# Fitting an antibody to a WYL domain-containing protein

A tryptophan, following two phenylalanines on a strand, is the most distinctive residue of this site, which also takes in helical surface bearing both hydrophobic and charged side chains. The target is a WYL domain-containing protein from Spirosoma, possibly one domain of it, and the binder is an antibody Fv. Every structure and every gain, loss or tie described here was computed, not measured.

Target sequence: MMENSTLQKSLFFTIESAILDQRVIQINVQGAWRTLEPYQLGLSRQGSRKLTLYGYCRDRACVSRTNSRWQFFEIDQISRIELTTYSFLPHVSYSEQADLLHPVFFWVPTSVKACK

Starting binder: VH: QVQLQQSDAELVKPGASVKISCKASGYTFTKYLMHWAKQKPEQGLEWIGYIYPKNGITKYNEKFKGKATLTADKSSSTAYMQLNSLTSEDSAVYFCKRLRSKHWGQGTTLTVSS VL: DIQMTQSPASLSVSVGETVTITCRASENIYKVLAWYQQKQGKSPQLLVYAADDLADGVPSRFSGSGSGTQYSLKINSLQSEDFGSYYCQHLFGYSYTFGGGTRLEIK

Modelled complex:
Amino acid sequence: MMENSTLQKSLFFTIESAILDQRVIQINVQGAWRTLEPYQLGLSRQGSRKLTLYGYCRDRACVSRTNSRWQFFEIDQISRIELTTYSFLPHVSYSEQADLLHPVFFWVPTSVKACK
Amino acid sequence: QVQLQQSDAELVKPGASVKISCKASGYTFTKYLMHWAKQKPEQGLEWIGYIYPKNGITKYNEKFKGKATLTADKSSSTAYMQLNSLTSEDSAVYFCKRLRSKHWGQGTTLTVSS
Amino acid sequence: DIQMTQSPASLSVSVGETVTITCRASENIYKVLAWYQQKQGKSPQLLVYAADDLADGVPSRFSGSGSGTQYSLKINSLQSEDFGSYYCQHLFGYSYTFGGGTRLEIK
Repeated sequence: MMENSTLQKSLFFTIESAILDQRVIQINVQGAWRTLEPYQLGLSRQGSRKLTLYGYCRDRACVSRTNSRWQFFEIDQISRIELTTYSFLPHVSYSEQADLLHPVFFWVPTSVKACK
Repeated sequence: QVQLQQSDAELVKPGASVKISCKASGYTFTKYLMHWAKQKPEQGLEWIGYIYPKNGITKYNEKFKGKATLTADKSSSTAYMQLNSLTSEDSAVYFCKRLRSKHWGQGTTLTVSS
Repeated sequence: DIQMTQSPASLSVSVGETVTITCRASENIYKVLAWYQQKQGKSPQLLVYAADDLADGVPSRFSGSGSGTQYSLKINSLQSEDFGSYYCQHLFGYSYTFGGGTRLEIK
């Protein structure tokens, strides 16, 4: 099975850009498109320590499966990505210090305010 | 084709400031990070930081905070690096680089001499 | 910061030999690592991206490998145009650190 080396490198650079630009992305995972606000690219905290994208999923299906719109996607599970023209502001429930990914490679910056 | 054209070599006195430019072409300037690196004559490379031209967000190597200031001009597709309070330790070749670009800028030699 | 230890610092070899250059990170960098070649007097050029992906136009005698904290660049059947300096760089975390470099000289 080809592990998509060219695709994953492209995903990495696209996710980096989207995180810093605070842009909504669409990703394809196992044939299903997801609309995502990308917040962090980093290491999963559990087991395999995979390069993992943490984001806020705008799709209704995300809630029905997990009771949460906050989702993790290992880069190896993403088959396509598209930048959208939509921007986002940090969601009120977003915490840079949530300990969901560690270390974080790229992240949506919280402003210099101390509160979260 | 992606091209990064840097400004000409600079000879400056200690204590001065210098502003090195990096003019980008062949892509949408505001969509990509611009990285900067330093290379001293007999030594390796040091990463200085990056700027995202669209929104001006920067990230610096801690060693260069206070020394380097990264800016970008969207209208001219040009990134800039200003180096302040120059000393002989700042004499080096400075490169701009877009992540994933095969080629870097051609380099700008800075000589700080008393 | 993540420290990058690149070895050897210099190497004198003959055309046709096989060369291996190693970068060891002080922490796992998850394969987010690049290799560069710099010929004397020129800008660096990307050779390998993401530990093992060869950049366009780079001869197949170059290869990268590794995961976690240990990464290598291999040059099979060295050619005269391959001499120069080689650098790794990780692009992970808050600081993107280069290895100290390897000067490859033709014997």

Binder residues carry H: for the heavy chain or L: for the light chain, numbered sequentially along each, and target residues have no prefix. Each mutant was made from the best design so far, called the parent.

In the starting model, the heavy chain gathered around L20 and D21, the light chain covered K9, F12, F13, L43 and F105, and both chains touched W107.

## 1. L:V32R, L:F92M and L:G93S

In the mutant carrying L:V32R, L:F92M and L:G93S, the predicted interaction with the target was weakened. In the parent, L:V32 in CDR-L1 lay against F12, while in CDR-L3, L:F92 met L43 and F105 and L:G93 grazed F105. The mutant could not be placed reliably. A charged arginine beside F12 may have been costly, but no change was tested separately.

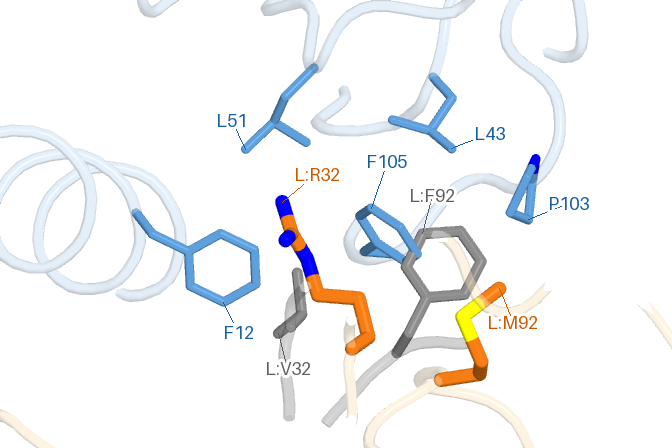
L:V32R and L:F92M near F12, L43 and F105, with old side chains gray, new ones orange and target residues blue. In every panel, a dashed line is a polar contact in that particular model; the text counts only contacts that most of the models share.

## 2. L:Y30D

With L:Y30D introduced, the computed affinity fell. This CDR-L1 tyrosine had rested on L43 and R49, and the new contacts were uncertain. Aspartate might in principle pair with an arginine, but it probably could not replace the ring's broad packing surface.

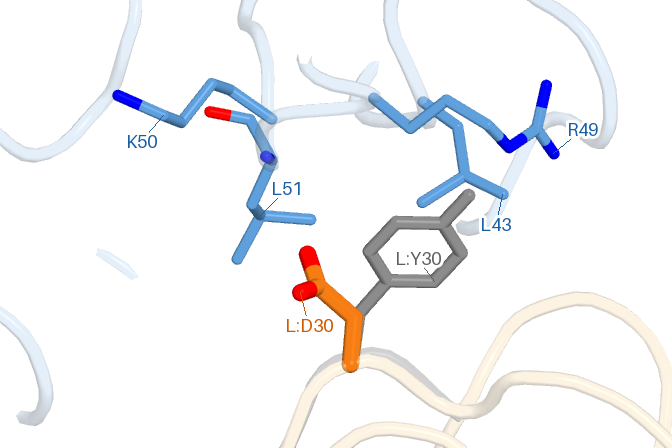
L:Y30D laid onto the parent's pose, near L43, R49 and L51.

## 3. H:Y52K, L:Y94L and L:Y96S

Together, H:Y52K, L:Y94L and L:Y96S probably impaired binding, according to the model. H:Y52 in CDR-H2 had covered L20 and D21. In CDR-L3, L:Y94 had met W107, and L:Y96 had brushed F105 and F106. No dependable pose emerged, though giving up three rings at once plausibly left hydrophobic surface poorly covered.

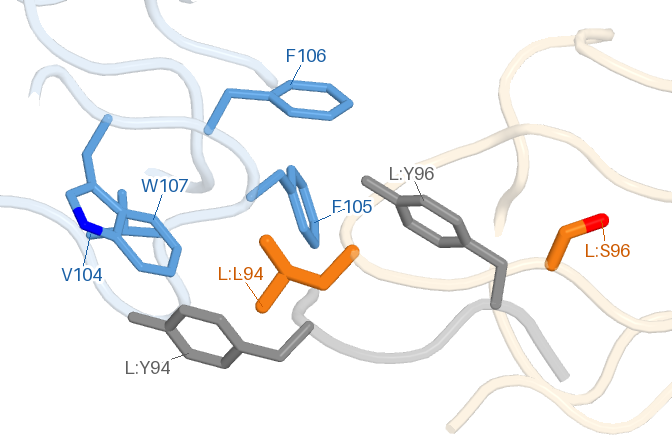
L:Y94L and L:Y96S beside F105, F106 and W107.

## 4. H:K54D, L:V32S and L:Y94M

Predicted binding by the H:K54D, L:V32S and L:Y94M mutant trailed that of the parent. H:K54 in CDR-H2 had formed a salt bridge with D21, although it also lay near the like-charged R23. The mutant's pose was unresolved. Reversing that charge could have repelled D21, but the changes facing F12 and W107 may also have contributed.

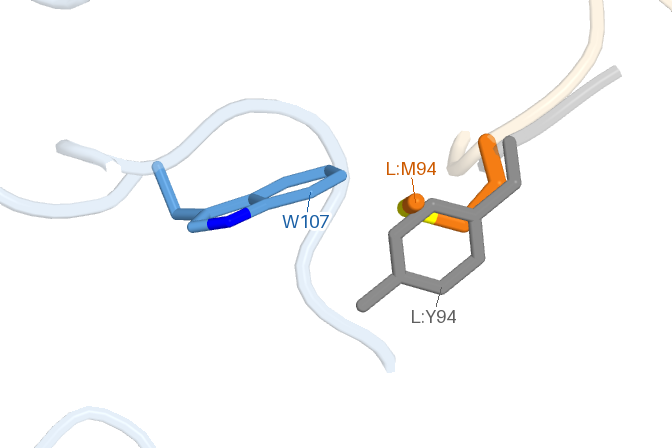
L:Y94M laid onto the parent's pose, beside W107.

## 5. L:F92Y

According to the prediction, L:F92Y made the binder worse at holding the target. The phenylalanine had sat against L43 and F105, and the tyrosine's position was uncertain. A hydroxyl is costly to bury without a partner, so it may have fitted poorly in this parent's arrangement.

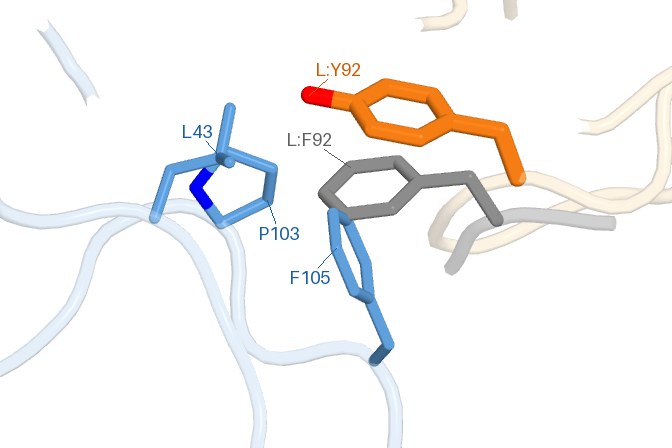
L:F92Y near L43, P103 and F105.

## 6. H:L99V, L:Y30F and L:Y49W

In the mutant with H:L99V, L:Y30F and L:Y49W, the modelled interaction was roughly preserved. H:L99 in CDR-H3 had only skimmed F13 and E16, L:Y30 had met L43 and R49, and the framework residue L:Y49 had lain on F12 and F13. Each change kept its hydrophobic or aromatic character, which may explain the tie, though no trustworthy pose confirmed this. The starting design remained the parent.

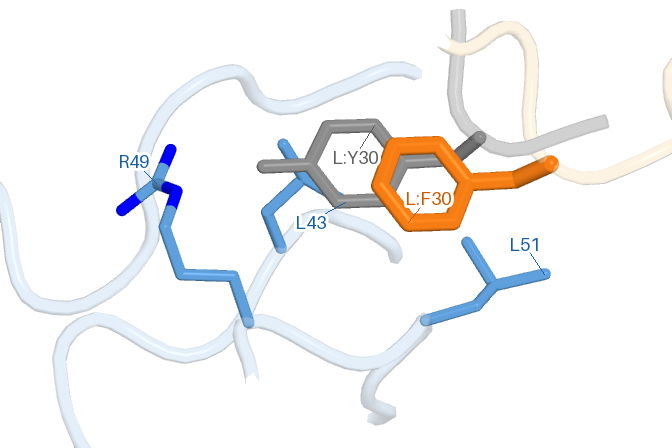
L:Y30F near L43, R49 and L51.

## 7. H:L99D, L:K31L and L:F92Y

With H:L99D, L:K31L and L:F92Y introduced, the predicted affinity rose sharply, and all three were carried forward. L:K31 in CDR-L1 had made no steady contact, whereas leucine settled against S5 and K9. L:Y92 kept F105 and exchanged L43 for F12 and L51. H:D99 lay near the like-charged E16, which offered no obvious benefit.

The pose shifted as well. H:K59 gained a hydrogen bond to the F105 backbone, and L:Y94 reached F105. Packing was lost between L:Y30 and L43, L:Y49 and F13, and L:D53 and K9, although that last pair kept its salt bridge.

Leucine may have suited the hydrocarbon stem of K9 better than another positive charge did, but no single change could be credited. Since L:F92Y had been unfavorable alone, its effect may have depended on its companions.

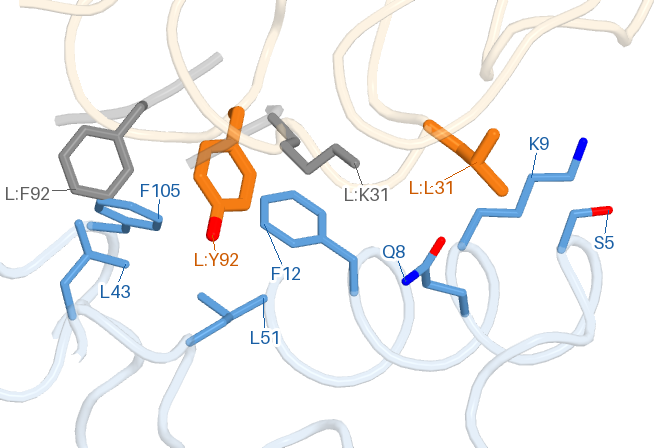
L:F92Y and L:K31L among S5, K9, F12, L51 and F105.

## 8. L:Y30D

On the new parent, L:Y30D probably impaired binding severely, as modelled. The tyrosine now lay on Q8 and L51, and the mutant had no reliable pose. Aspartate had thus been disfavored in both settings, suggesting that this position needed a large packing surface.

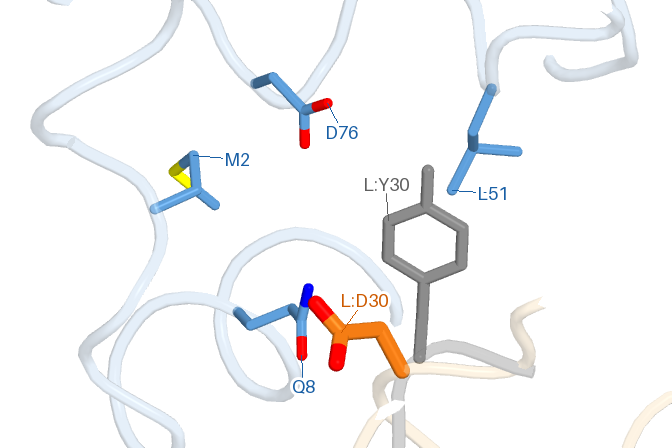
L:Y30D laid onto the parent's pose, near Q8, L51 and D76.

## 9. L:L31Y, L:A50W and L:D53E

Computed binding by the L:L31Y, L:A50W and L:D53E mutant fell far behind that of the parent. All three positions had touched K9. L:L31 packed against it, while in CDR-L2, L:A50 made a backbone hydrogen bond and L:D53 a salt bridge. Two large rings may have crowded this region, although the mutant's geometry remained uncertain.

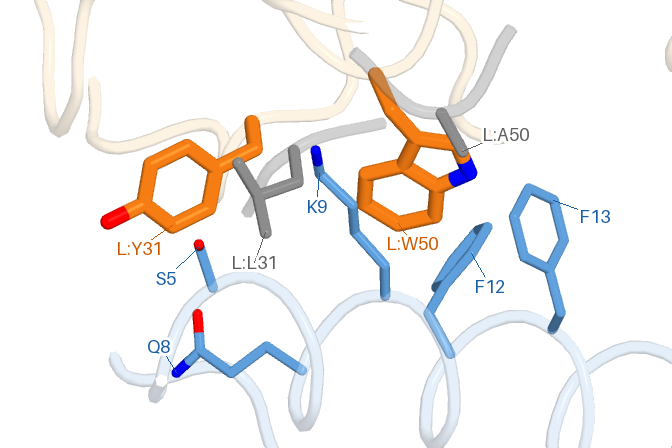
L:A50W and L:L31Y around S5, K9, F12 and F13.

## 10. L:L31F

The prediction was that L:L31F made the binder worse at holding the target. Where leucine had met S5 and K9, phenylalanine spread over N4, Q8, K9 and F12, and the pose moved. H:N55 gained a hydrogen bond to the L20 backbone, but H:K59 lost its bond to the V104 backbone, L:V32 left F13, and L:Y94 left F105. The larger ring seemed to gain local contact at the expense of fit elsewhere.

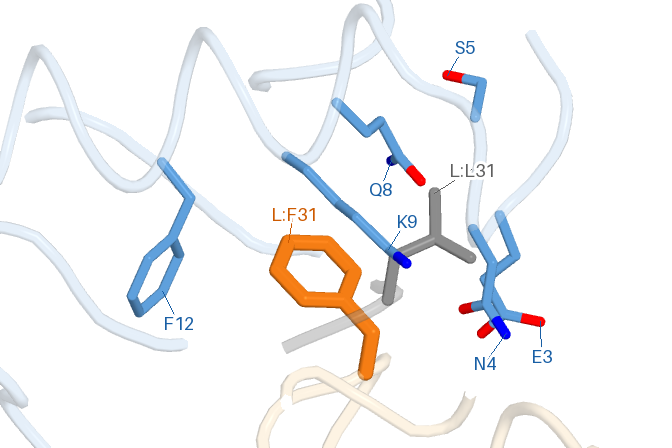
L:L31F beside N4, S5, Q8, K9 and F12.

## 11. H:Y52L, H:D99S and L:Y96F

In the H:Y52L, H:D99S and L:Y96F mutant, the predicted interaction was greatly weakened. H:Y52 had packed against L20 and hydrogen-bonded to D21, a bond that a leucine side chain cannot make. L:Y96 had only grazed F106. Removing the charge near E16 did not rescue the combination, and without a credible pose the cause stayed open.

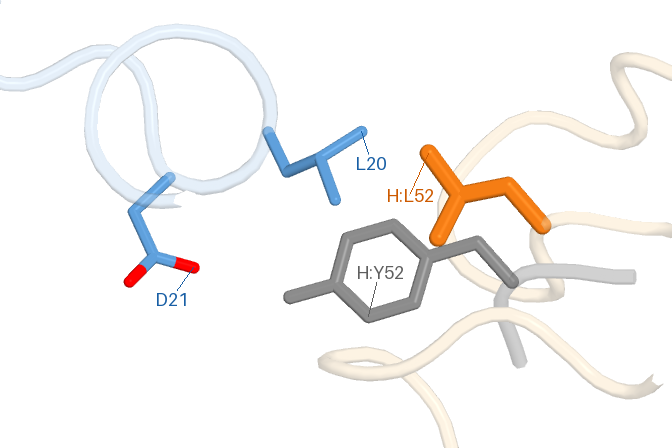
H:Y52L beside L20 and D21.

## 12. H:L33I, H:K59R and L:D53V

With H:L33I, H:K59R and L:D53V introduced, the modelled affinity dropped steeply. H:L33 in CDR-H1 had touched L20, and H:K59 in CDR-H2 had bonded to the backbone of V104 and F105 while resting on W107. The new contacts could not be established. Valine cannot keep L:D53's salt bridge with K9, but the two conservative changes could also have spoiled the fit.

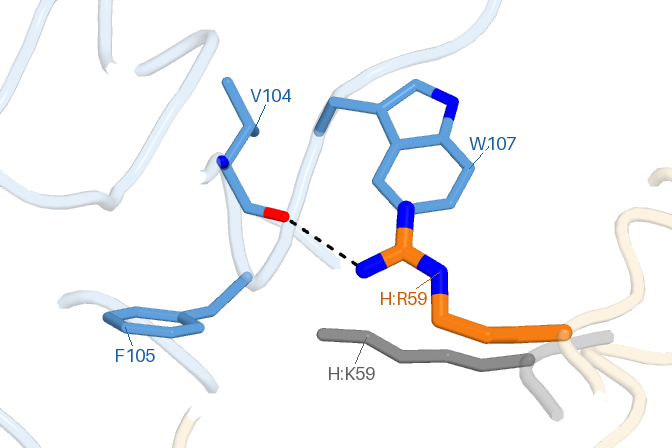
H:K59R near V104, F105 and W107.

## 13. L:A50F

By the model's estimate, L:A50F probably impaired binding greatly. The alanine had nestled against K9 and F13, close enough for a backbone hydrogen bond to K9. No convincing pose was found for phenylalanine. This single change, consistent with the earlier mutant containing L:A50W, suggested that there was little room for a ring.

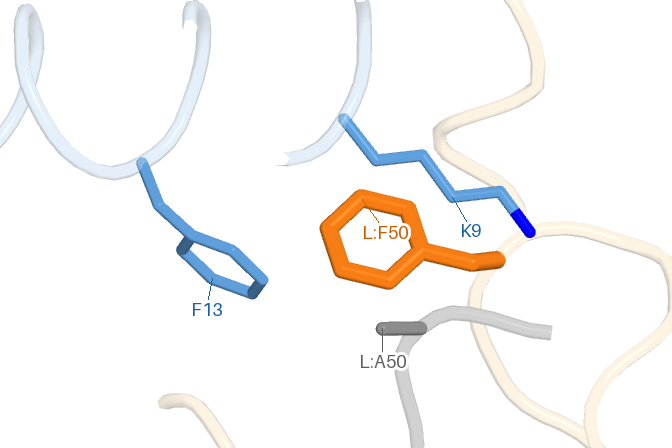
L:A50F beside K9 and F13.

## 14. L:Y94T

Predicted binding by the L:Y94T mutant surpassed that of the parent, and the change was kept. Tyrosine had hydrogen-bonded to R49 and packed against P103 and F105, whereas threonine retained only P103. Elsewhere, H:Y52 gained packing on D21 and H:N55 bonded to the L20 backbone, while H:K59 lost its bond to V104.

The local contacts did not explain the gain. Perhaps the smaller residue let the heavy chain settle more favorably. Leucine and methionine had been tried here only in combinations on the starting design, so they offered no clean comparison.

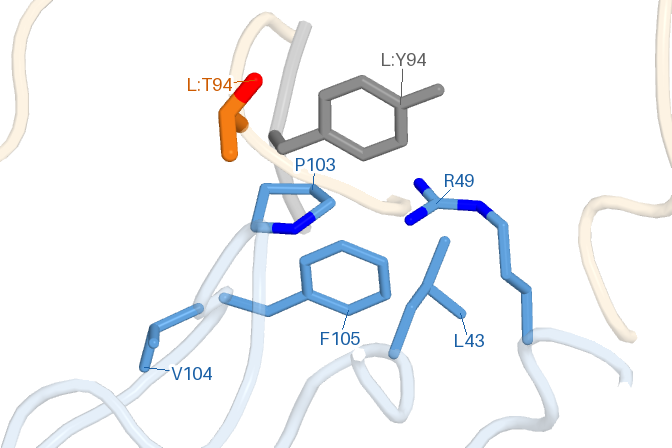
L:Y94T near R49, P103 and F105.

## 15. L:L31P, L:L91Q and L:Y92F

According to the prediction, L:L31P, L:L91Q and L:Y92F left the binder far worse at holding the target. L:L31 had met S5 and K9, L:L91 in CDR-L3 had brushed F12, and L:Y92 had lain among F12, L51 and F105. Proline may have distorted CDR-L1, but the pose was unclear, and the value of the L:Y92 hydroxyl could not be isolated.

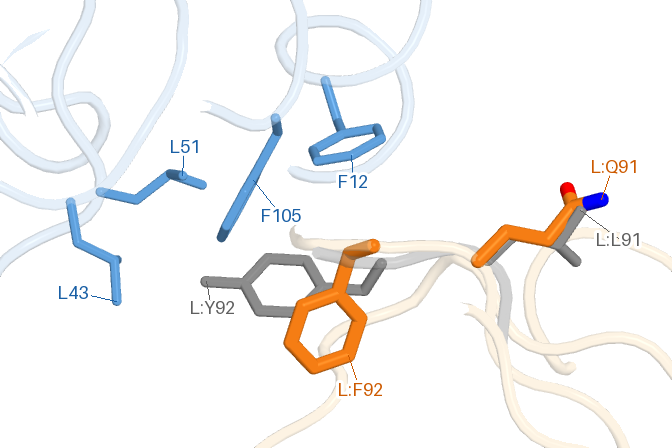
L:Y92F and L:L91Q laid onto the parent's pose, near F12, L51 and F105.

## 16. H:Y52D, L:A50M and L:Y92R

In the mutant with H:Y52D, L:A50M and L:Y92R, the computed interaction was much weakened. No reliable structure resulted, but each change carried a plausible cost. Aspartate replaced a hydrogen-bond donor beside the acidic D21, methionine added bulk by K9 and F13, and arginine brought charge to the hydrophobic patch of F12, L51 and F105.

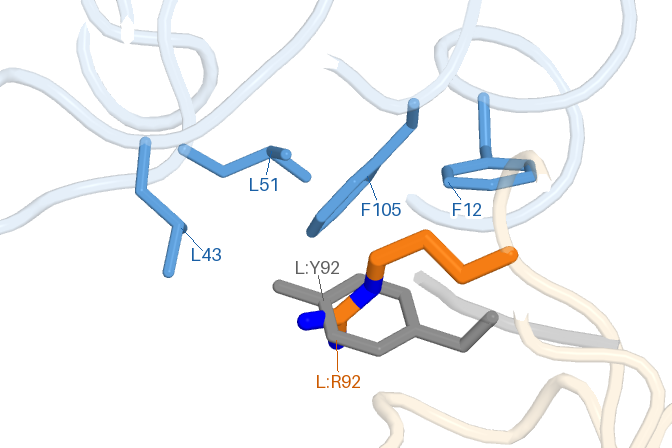
L:Y92R laid onto the parent's pose, near F12, L51 and F105.

## 17. H:Y52L, H:I57R and L:Y92E

With H:Y52L, H:I57R and L:Y92E introduced, the expected affinity fell a long way. H:I57 in CDR-H2 had rested on P109, and the two tyrosines had covered L20 and the patch around F105. The mutant's placement was doubtful, but two new charges at packing positions, along with no side-chain donor at H:52 for D21, could account for the result.

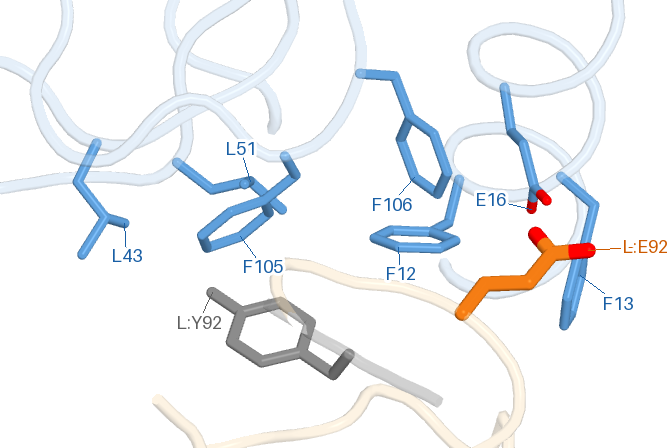
L:Y92E laid onto the parent's pose, near F12, E16, L51 and F105.

## 18. L:L31R, L:L91N and L:G93A

In the model, L:L31R, L:L91N and L:G93A probably impaired binding badly. L:L31 had packed against S5 and K9, while L:L91 and L:G93 had only skimmed F12 and F105, respectively. Arginine would restore positive charge near K9, and the other changes might have reshaped CDR-L3. The pose was too uncertain to separate these possibilities.

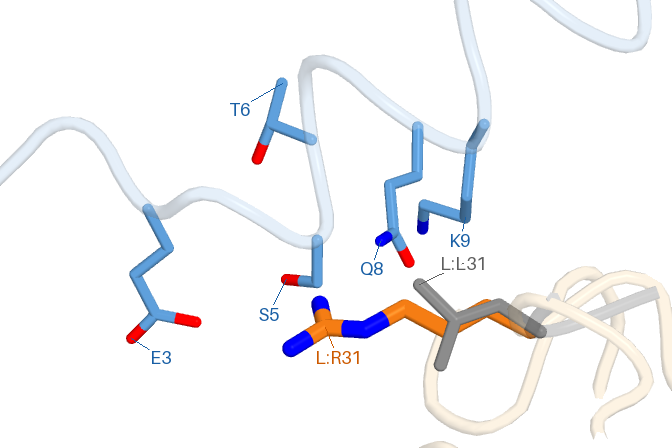
L:L31R laid onto the parent's pose, near S5, Q8 and K9.

## What the predictions favor

The best design was mutant 14, carrying H:L99D, L:K31L, L:F92Y and L:Y94T. It was predicted to bind far better than the starting design, and its interface was modelled with moderate confidence.

Final binder: VH: QVQLQQSDAELVKPGASVKISCKASGYTFTKYLMHWAKQKPEQGLEWIGYIYPKNGITKYNEKFKGKATLTADKSSSTAYMQLNSLTSEDSAVYFCKRDRSKHWGQGTTLTVSS VL: DIQMTQSPASLSVSVGETVTITCRASENIYLVLAWYQQKQGKSPQLLVYAADDLADGVPSRFSGSGSGTQYSLKINSLQSEDFGSYYCQHLYGTSYTFGGGTRLEIK

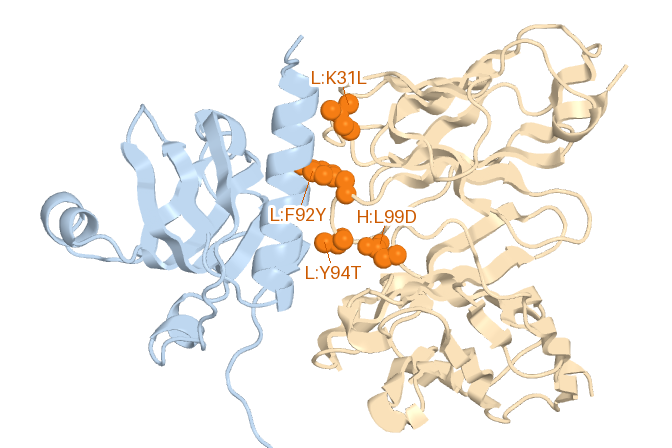
The final complex, with the target pale blue, the binder pale orange and side chains that differ from the start as orange spheres.

Around K9, the predictions favored a close fit, with leucine at L:31, a small alanine at L:50, and salt bridges from L:D52 and L:D53. The hydrophobic surface of F12, F13, L51 and F105 was covered by L:V32 and aromatic side chains at L:30 and L:92, although tyrosine at L:92 was favored only in combination. Beside P103, threonine was preferred to tyrosine at L:94.

On the heavy chain, H:L33 and H:Y52 packed against L20, and H:I57 against P109. H:Y52 and H:K54 gave D21 a hydrogen bond and a positive partner, while H:N55 and H:K59 bonded to the target's backbone. These roles rested on modelled contacts and combined changes, and the benefit of H:D99 was never established.

The clearest things to avoid, each tested alone, were aspartate at L:30 and phenylalanine at L:31 or L:50. The combinations also argued, less firmly, against charge at L:92, replacing H:Y52, or removing the charged partners of K9 and D21.